# A nanobody against a Chloroflexota GTP-binding protein

Target, a GTP-binding protein from Chloroflexota (possibly a single domain): MEKNNSFQMKICVVGTFAVGKSSLVRRFVENRFDSHYVNTIGATIRQKKLIWDGLSINMNIWDMEDNTDVMHSSYLWEANAFLAVCDLSRLQTIPFLWSNIRQLQIHYPNVPVIVAGNKVDLVKQPRLPLPDDLQESVEAVVLTSAKTGENVYRLFSLMANKMVAPAAVSVY

Starting binder, a 116-residue nanobody: QVQLVESGGGLVQPRGSLRLSCAASGFTISDYAISWYRQAPGKEREMVSTILMRLGQTNYSDSVKGRFTISRDNAKNTVYLHMNSLKPEDTAVYYCNALTRRSRPWGQGTQVTVSS

Predicted complex (target, then binder):
């Protein structure tokens, strides 16, 4: 039994090949060389402790390997939130994002989905097109760059904050 | 208007029990983290217990762990602090507050006095 005064939050990160989801997680955690992380078949788990209003939240971030059947993996069980990632510089990753969101919502209808449009540093006017039904159903959309760090801390801070105080949403 | 009102304090003998209530109006507690704090005379306010509704988890300071239990009644929009095995050092004004990005004014609190 791990003794600490921290709340535990499980986040599962999904996305197709080379969208930069692992780089997003590493950029947020900042301890790539000496961090405690666990490699397992199909996922890499990283941890980061965050503080809000004196609350300690230990984020357990499951970086899911890209594969054809991730939506049926037991690694998604007990997730408190999903992070679905696409690459804004490669338009073909956007339909895969839509499919991933729909599948997550079918299999886990009560778990919020947050969306990251990554690699904003590579596009002039970054926008993430979402069908109207997905725009209404996802919890938030954040445009990020793992390379520059743009909105990376904001993305993960938003995810943690939605577990603590859902009315305090920052979308910019 | 958002309000949290504490009640249920009083004078109690050591090893006694008390239940504090934190009644919310103007928002739904099931969407928030609610914490109990206490402040003894001459001391800083300290966190006692927290319930994180969306994670379904609770936490306690080391000084109260095993003696206090935080719980909720969503139908009454109320959080409780069940205090058992009370000690003189538990004497304080007890406050509840919702954890948000913005500070909320502290209420009047409810006095708990444990005397031999």
């Amino acid at each position: 039994m791990e003794k600490n005064n921290s709340f535990q939050m499980k986040i599962c990160v999904v996305g197709t090949f080379a969208v930069g989801k692992s780089s997003l997680v590493r950029r947020f955690v900042e301890n790539r060389f000496d961090s405690h992380y666990v490699n397992t078949i199909g996922a890499t788990i990283r941890q980061k402790k965050l503080i809000w209003d004196g609350l300690s939240i230990n984020m357990n971030i499951w970086d899911m390997e890209d594969n054809t059947d991730v939506m049926h993996s037991s690694y998604l069980w007990e997730a408190n939130a999903f992070l679905a990632v696409c690459d804004l510089s490669r338009l073909q990753t956007i339909p895969f994002l839509w499919s991933n969101i729909r599948q997550l919502q079918i299999h886990y209808p009560n778990v919020p989905v947050i969306v990251a449009g990554n690699k904003v540093d590579l596009v002039k006017q970054p926008r993430l097109p979402l069908p109207d039904d997905l725009q209404e159903s996802v919890e938030a959309v954040v445009l990020t760059s793992a390379k520059t760090g743009e909105n990376v801390y904001r993305l993960f801070s938003l995810m943690a904050n939605k577990m603590v105080a859902p009315a305090a949403v920052s979308v910019y | 208007q958002v309000q949290l009102v504490e009640s249920g304090g009083g004078l109690v003998q050591p090893r006694g029990s008390l239940r504090l209530s934190c009644a919310a109006s103007g928002f739904t507690i099931s969407d928030y983290a609610i914490s109990w704090y206490r402040q003894a005379p001459g001391k800083e306010r300290e966190m006692v217990s927290t319930i994180l509704m969306r994670l379904g988890q609770t936490n306690y300071s080391d000084s109260v762990k095993g003696r206090f239990t935080i719980s909720r009644d969503n139908a009454k929009n109320t959080v409780y602090l069940h205090m058992n095995s009370l000690k003189p050092e538990d004497t304080a004004v007890y406050y509840c507050n919702a954890l948000t990005r913005r500070s909320r004014p502290w209420g009047q609190g409810t006095q708990v006095t444990v005397s031999s």

All structures and binding effects described here were predicted, and none was measured. Residues are numbered sequentially along each chain, not by an antibody scheme.

## The site

The modelled site combined target strand residues Phe7, Gln8 and Leu55, loop residue Asn80, a helix ending in Lys162, Met163 and Val164, and the tail beyond it.

In the binder's CDR2 loop, Thr50, Leu52, Gln57 and Asn59 gathered around target Phe7, while binder Arg54 and Leu55 met target Met163. CDR1 lay along the helix end and tail, and Leu99 of CDR3 rested against target Leu55. Both chains thus had a Leu55. Edits always refer to the binder, and the parent sequence is the best design at that point.

## CDR2 beside target Phe7

Leu52Ile ranked better than the starting design. Leucine had contacted target Phe7 and Val164; isoleucine kept both and also reached target Leu55. Moving the branch closer to the backbone probably fitted this hydrophobic patch more snugly. Ile52 entered the parent sequence.

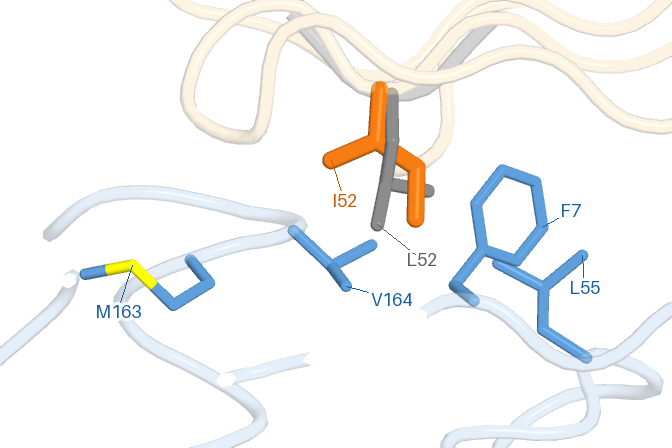
Leu52Ile, with the old side chain in gray, the new one in orange, and target Phe7, Leu55, Met163 and Val164 in blue. The close-ups each come from a single predicted structure, whose polar contacts are dashed; a bond that most other predictions lack is treated as absent in the text.

Thr50Ser + Ile52Gln was computed to be strongly unfavorable. Both original residues had lain against target Phe7 and Leu55, but the edited binder could not be placed reliably. Losing a methyl group and bringing an amide into a nonpolar patch were both plausible costs, which this design could not separate.

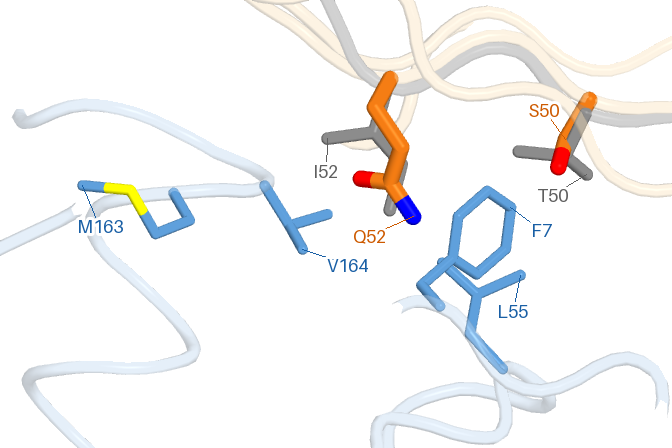
Thr50Ser + Ile52Gln laid onto the earlier pose, with target Phe7, Leu55, Met163 and Val164.

Ile52Leu + Arg101Ala ranked worse. Returning to leucine gave up that position's contact with target Leu55. In CDR3, arginine had leaned on target Asn161, whereas alanine only grazed target Ala165 and Ala167. The reversal at 52 could have explained the decline by itself, leaving the effect of alanine uncertain.

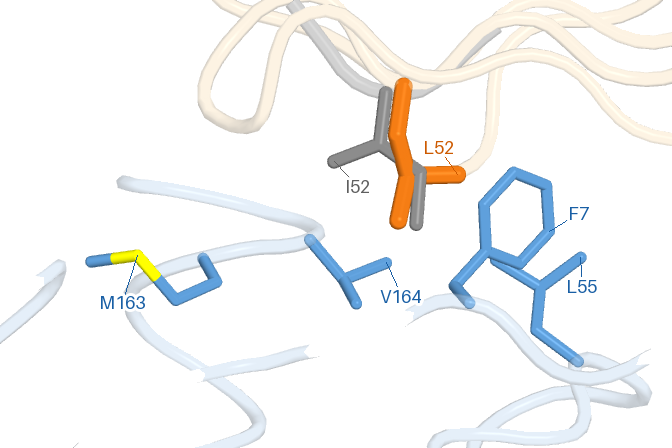
Ile52Leu among target Phe7, Leu55, Met163 and Val164.

## CDR3 and CDR1 near the helix end

Arg101Val ranked about level with the parent sequence and was not kept. Valine found no lasting replacement for the contact with target Asn161. Elsewhere, binder Thr100 gained target Ala165 while binder Thr50 lost target Leu55. The arginine appeared dispensable.

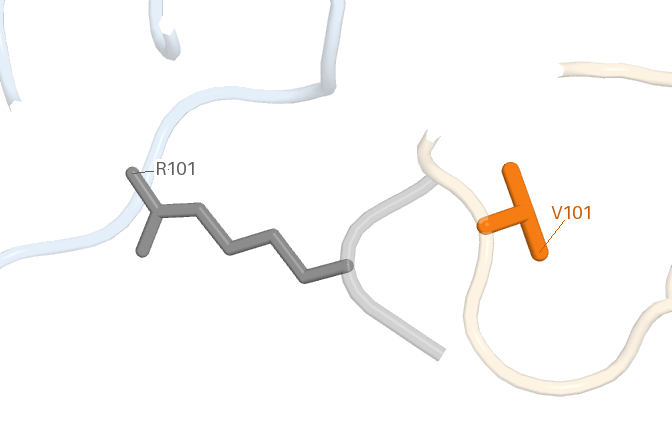
Arg101Val, with the old binder laid onto the new pose and no target residue near enough to draw.

Asp31Thr was computed to be roughly neutral. This CDR1 aspartate had only brushed target Val164 and Pro166, and threonine settled more firmly against the proline. Closer contact brought no predicted benefit, so Asp31 stayed.

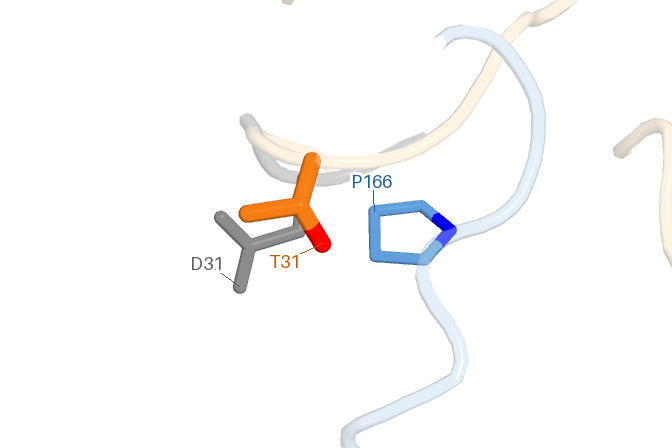
Asp31Thr beside target Pro166.

## CDR2 between strand and helix

Leu55Thr + Arg101Ala was predicted to destabilize the complex. Binder Leu55 had spanned target Asn80 and Met163, but the shorter threonine reached only the methionine. The pose shifted, binder Arg54 lost target Met163, and binder Ala101 had no steady partner. Since valine had been tolerated at 101, threonine was the likelier cause, although it was not tried alone.

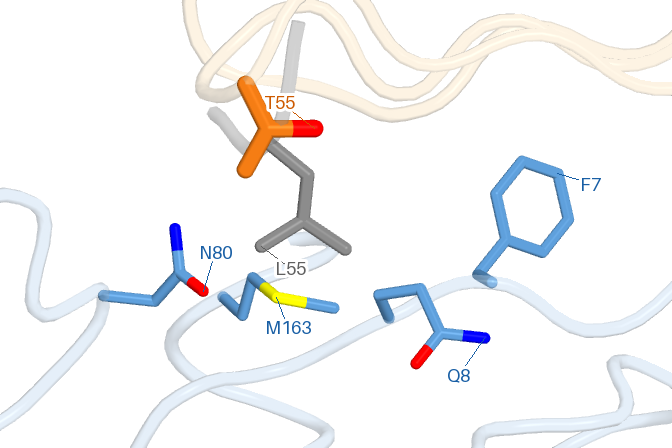
Leu55Thr with target Phe7, Gln8, Asn80 and Met163.

Leu55Glu ranked far worse. The leucine's fit against target Asn80 and Met163 gave way to a model with no dependable binding arrangement. A carboxylate is costly to remove from water, and the surface around the methionine probably offered little compensation.

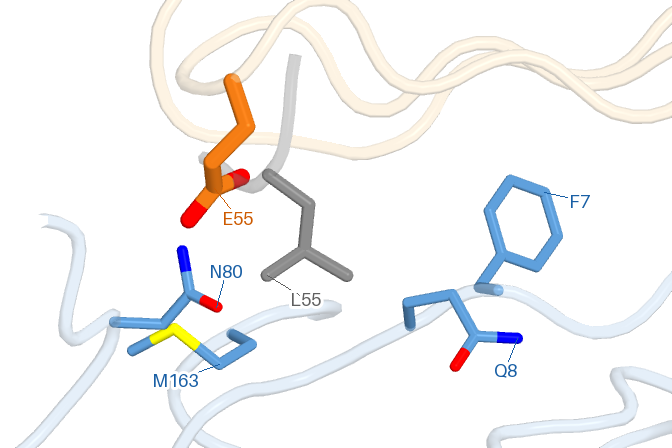
Leu55Glu laid onto the earlier pose, with target Phe7, Gln8, Asn80 and Met163.

Gln57Asn was computed to be highly unfavorable. Glutamine had lain along target Phe7 and Gln8 and hydrogen-bonded to the latter's backbone; with asparagine, the binder's placement became uncertain. Asparagine carries the same amide on a chain one methylene shorter, which suggested that reach mattered here.

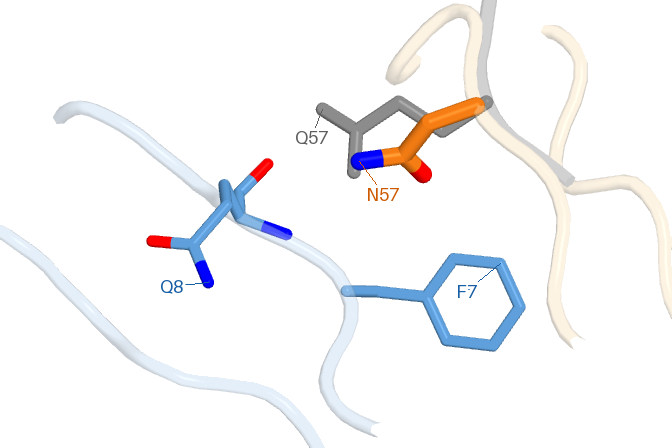
Gln57Asn beside target Phe7 and Gln8.

## CDR1 and its neighboring loops

Tyr32Gly + Arg102Tyr left the ranking essentially unchanged and was not carried forward. Glycine, like the tyrosine before it, only skimmed target Val164 and Pro166. Binder position 102 lost its faint contact with target Ser170 and Val171. Binder Arg104 gained a salt bridge to target Asp53, while binder Thr50 lost target Leu55. Neither replaced side chain seemed essential.

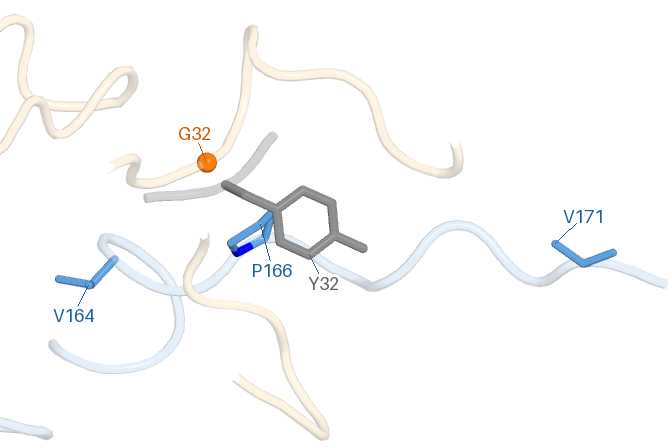
Tyr32Gly with target Val164, Pro166 and Val171.

Asp31Gly + Leu55Gln was predicted to destabilize the complex severely, and no trustworthy pose emerged. Binder Asp31 had been peripheral and had tolerated threonine. Suspicion therefore fell on the polar amide replacing leucine beside target Asn80 and Met163, though glycine might also have loosened CDR1.

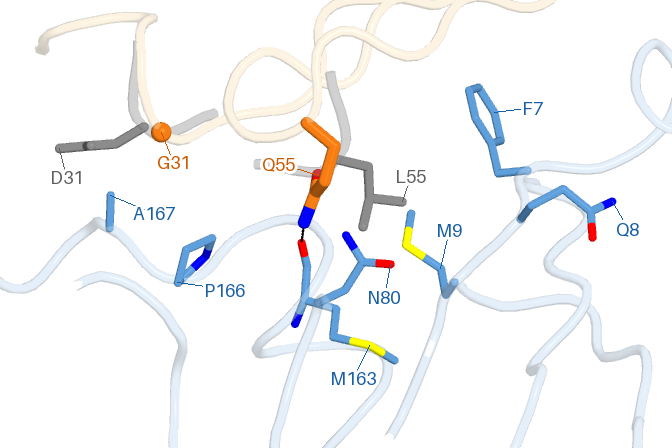
Asp31Gly + Leu55Gln with target Phe7, Gln8, Met9, Asn80, Met163, Pro166 and Ala167.

Tyr32Lys was computed to be favorable and joined Ile52 in the parent sequence. Tyrosine had lightly touched target Val164 and Pro166, and lysine merely grazed Val164. These contacts did not explain the gain.

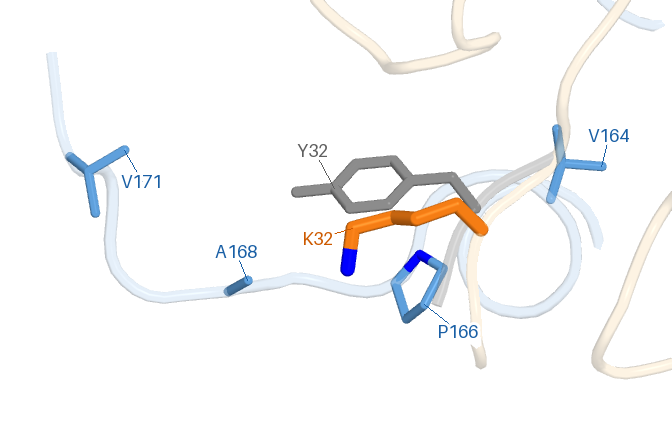
Tyr32Lys with target Val164, Pro166, Ala168 and Val171.

## CDR2 along the target's N-terminal segment

Leu55Tyr + Asn59Leu ranked much worse and could not be positioned with confidence. In the parent sequence, binder Leu55 now contacted target Met9 as well as Asn80 and Met163. Binder Asn59 lay against target Asn5 and Phe7 and hydrogen-bonded to the Asn5 backbone. A leucine side chain cannot form that bond, and tyrosine may have crowded its neighbors.

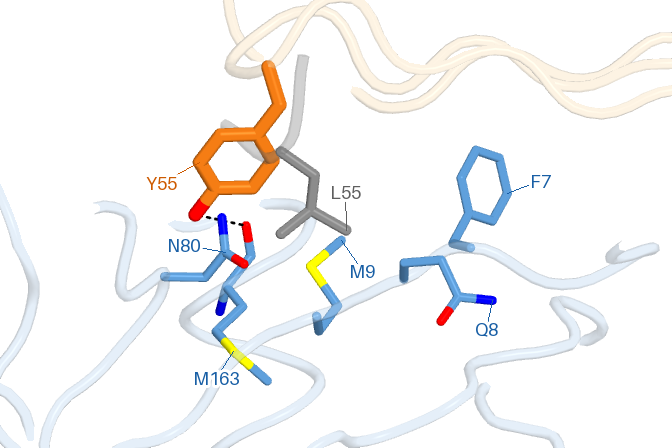
Leu55Tyr with target Phe7, Gln8, Met9, Asn80 and Met163.

For Ile52Pro + Leu55Phe, the computed effect was very unfavorable, with no credible pose. Proline might have distorted CDR2 where isoleucine had met target Phe7 and Val164. Phenylalanine, although hydrophobic, might have been too bulky beside target Met9, Asn80 and Met163. Either edit could have been responsible.

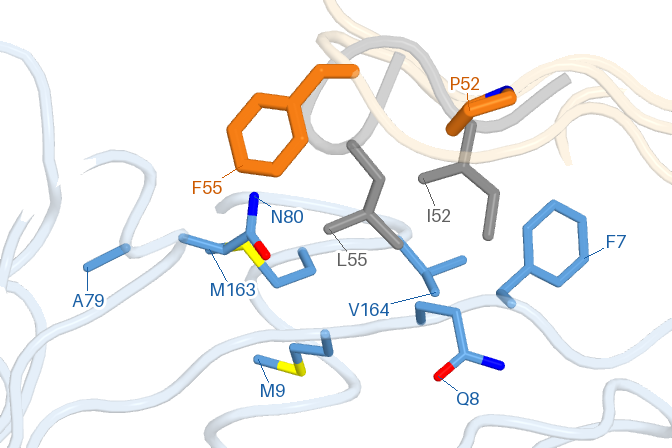
Ile52Pro + Leu55Phe laid onto the earlier pose, with target residues including Phe7, Met9, Asn80, Met163 and Val164.

Thr50Lys + Thr58Arg was predicted to destabilize the complex greatly, leaving its geometry unresolved. Binder Thr50 had sat against target Phe7 and Leu55, whereas binder Thr58 hardly reached Phe7. A long, charged lysine in that hydrophobic patch was the more obvious liability, but the arginine could have contributed.

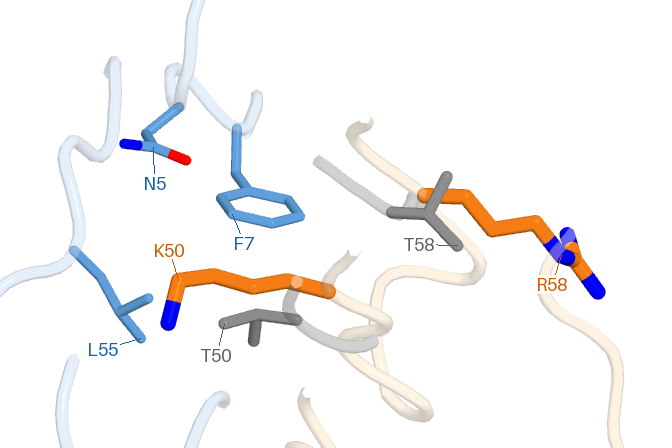
Thr50Lys + Thr58Arg with target Asn5, Phe7 and Leu55.

## CDR2 and CDR3 across the target's strands

Leu55Ala + Thr100Asn was predicted to stabilize the complex, and both edits entered the parent sequence. Alanine kept target Met9 but released Asn80 and Met163. In CDR3, threonine had simply rested on target Ala165. Asparagine hydrogen-bonded to that residue's backbone, contacted target Trp52, Pro166 and Ala167, and bonded through its own backbone to target Asp53.

The pose shifted as well. Binder Ile52 reached target Met9, binder Leu99 reached target Trp52, and binder Arg104 formed a salt bridge with target Asp53. In exchange, binder Ala33 lost its packing and backbone hydrogen bond with target Val164, and binder Gln57 its packing with target Gln8. A smaller residue at 55 may have let the binder settle toward CDR3, but the credit belonged to the pair.

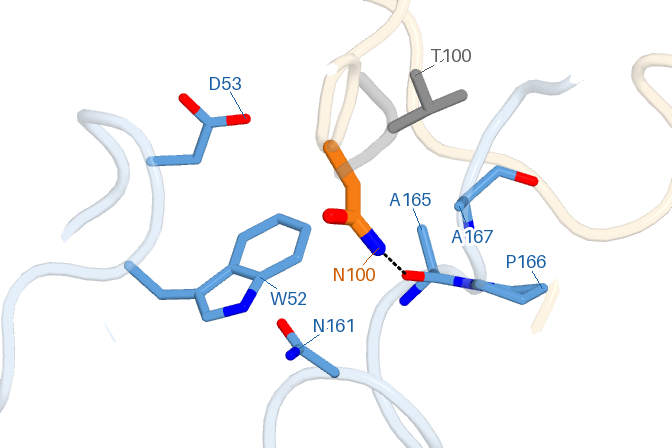
Thr100Asn with target Trp52, Asp53, Asn161, Ala165, Pro166 and Ala167.

Gln57Lys ranked about the same and was not adopted. Lysine preserved the contact with target Phe7 and the hydrogen bond to the target Gln8 backbone. It also reached target Met9, and binder Arg54 gained a salt bridge to target Glu139, without net predicted benefit. Together with the asparagine result, this suggested that position 57 needed a long hydrogen-bond donor, with or without a positive charge.

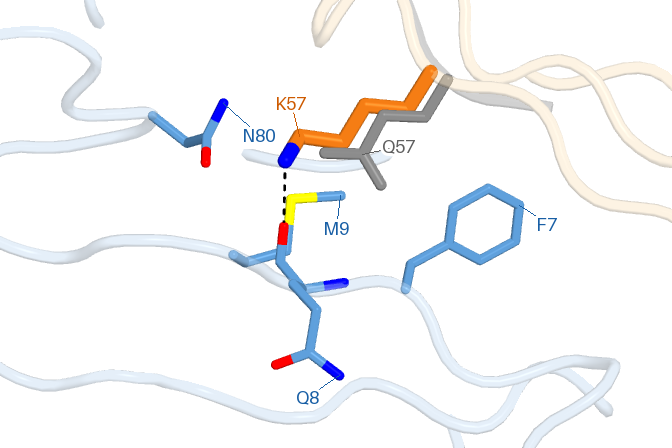
Gln57Lys with target Phe7, Gln8, Met9 and Asn80.

Leu99Val + Arg104Tyr ranked far worse. The shorter valine kept target Asp53 and Leu55 but lost Trp52. Tyrosine gave up the salt bridge to target Asp53 and only brushed target Ala168. A new hydrogen bond from the backbone of binder Arg101 to target Asp53 evidently did not compensate. The share owed to each edit remained unknown.

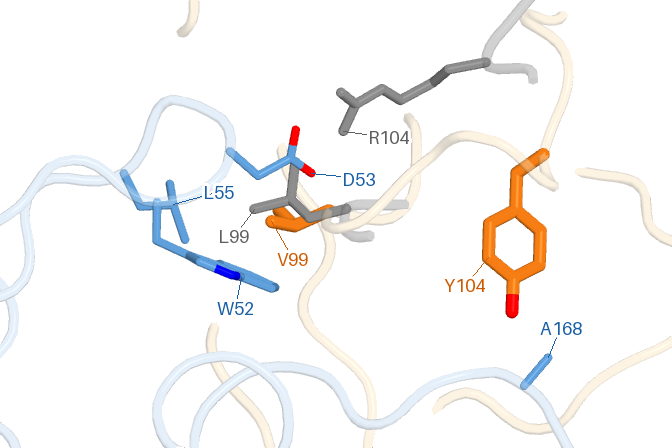
Leu99Val + Arg104Tyr with target Trp52, Asp53, Leu55 and Ala168.

## The whole interface

The best design overall: QVQLVESGGGLVQPRGSLRLSCAASGFTISDKAISWYRQAPGKEREMVSTIIMRAGQTNYSDSVKGRFTISRDNAKNTVYLHMNSLKPEDTAVYYCNALNRRSRPWGQGTQVTVSS

It carried Tyr32Lys + Leu52Ile + Leu55Ala + Thr100Asn and ranked far better than the start. Its interface was predicted with moderate confidence.

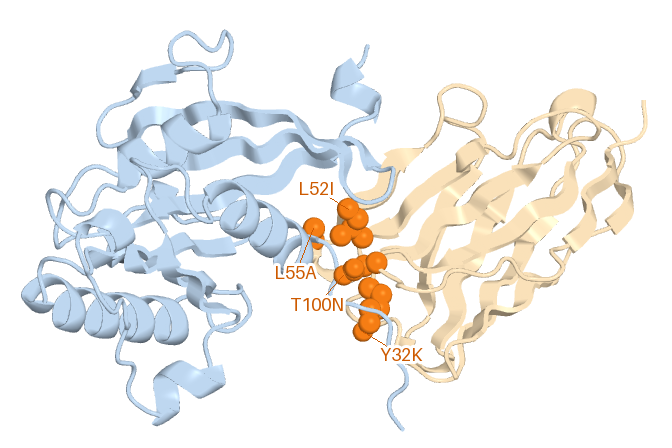
The final complex, with the target in pale blue, the binder in pale orange and the side chains changed from the start as orange spheres.

The predictions favored a binder that covered target Phe7, Met9, Leu55 and Val164 with compact, largely nonpolar CDR2 side chains: threonine at 50, isoleucine at 52, and at 55 either leucine or, better still, alanine paired with Asn100. They also favored hydrogen bonds to the target's backbone, from a long donor such as glutamine or lysine at 57 and, less certainly, asparagine at 59.

In CDR3, the preferred arrangement put Leu99 and Asn100 against target Trp52, with binder Arg104 opposite target Asp53. Lysine was favored at binder position 32 for no evident structural reason, while 31, 101 and 102 each tolerated a replacement.

The predictions argued most directly against a negative charge at binder position 55 and a shortened side chain at 57. Paired edits also cautioned against polar or aromatic residues at 55, serine or lysine at 50, glutamine or proline at 52, and shortening Leu99 while removing Arg104.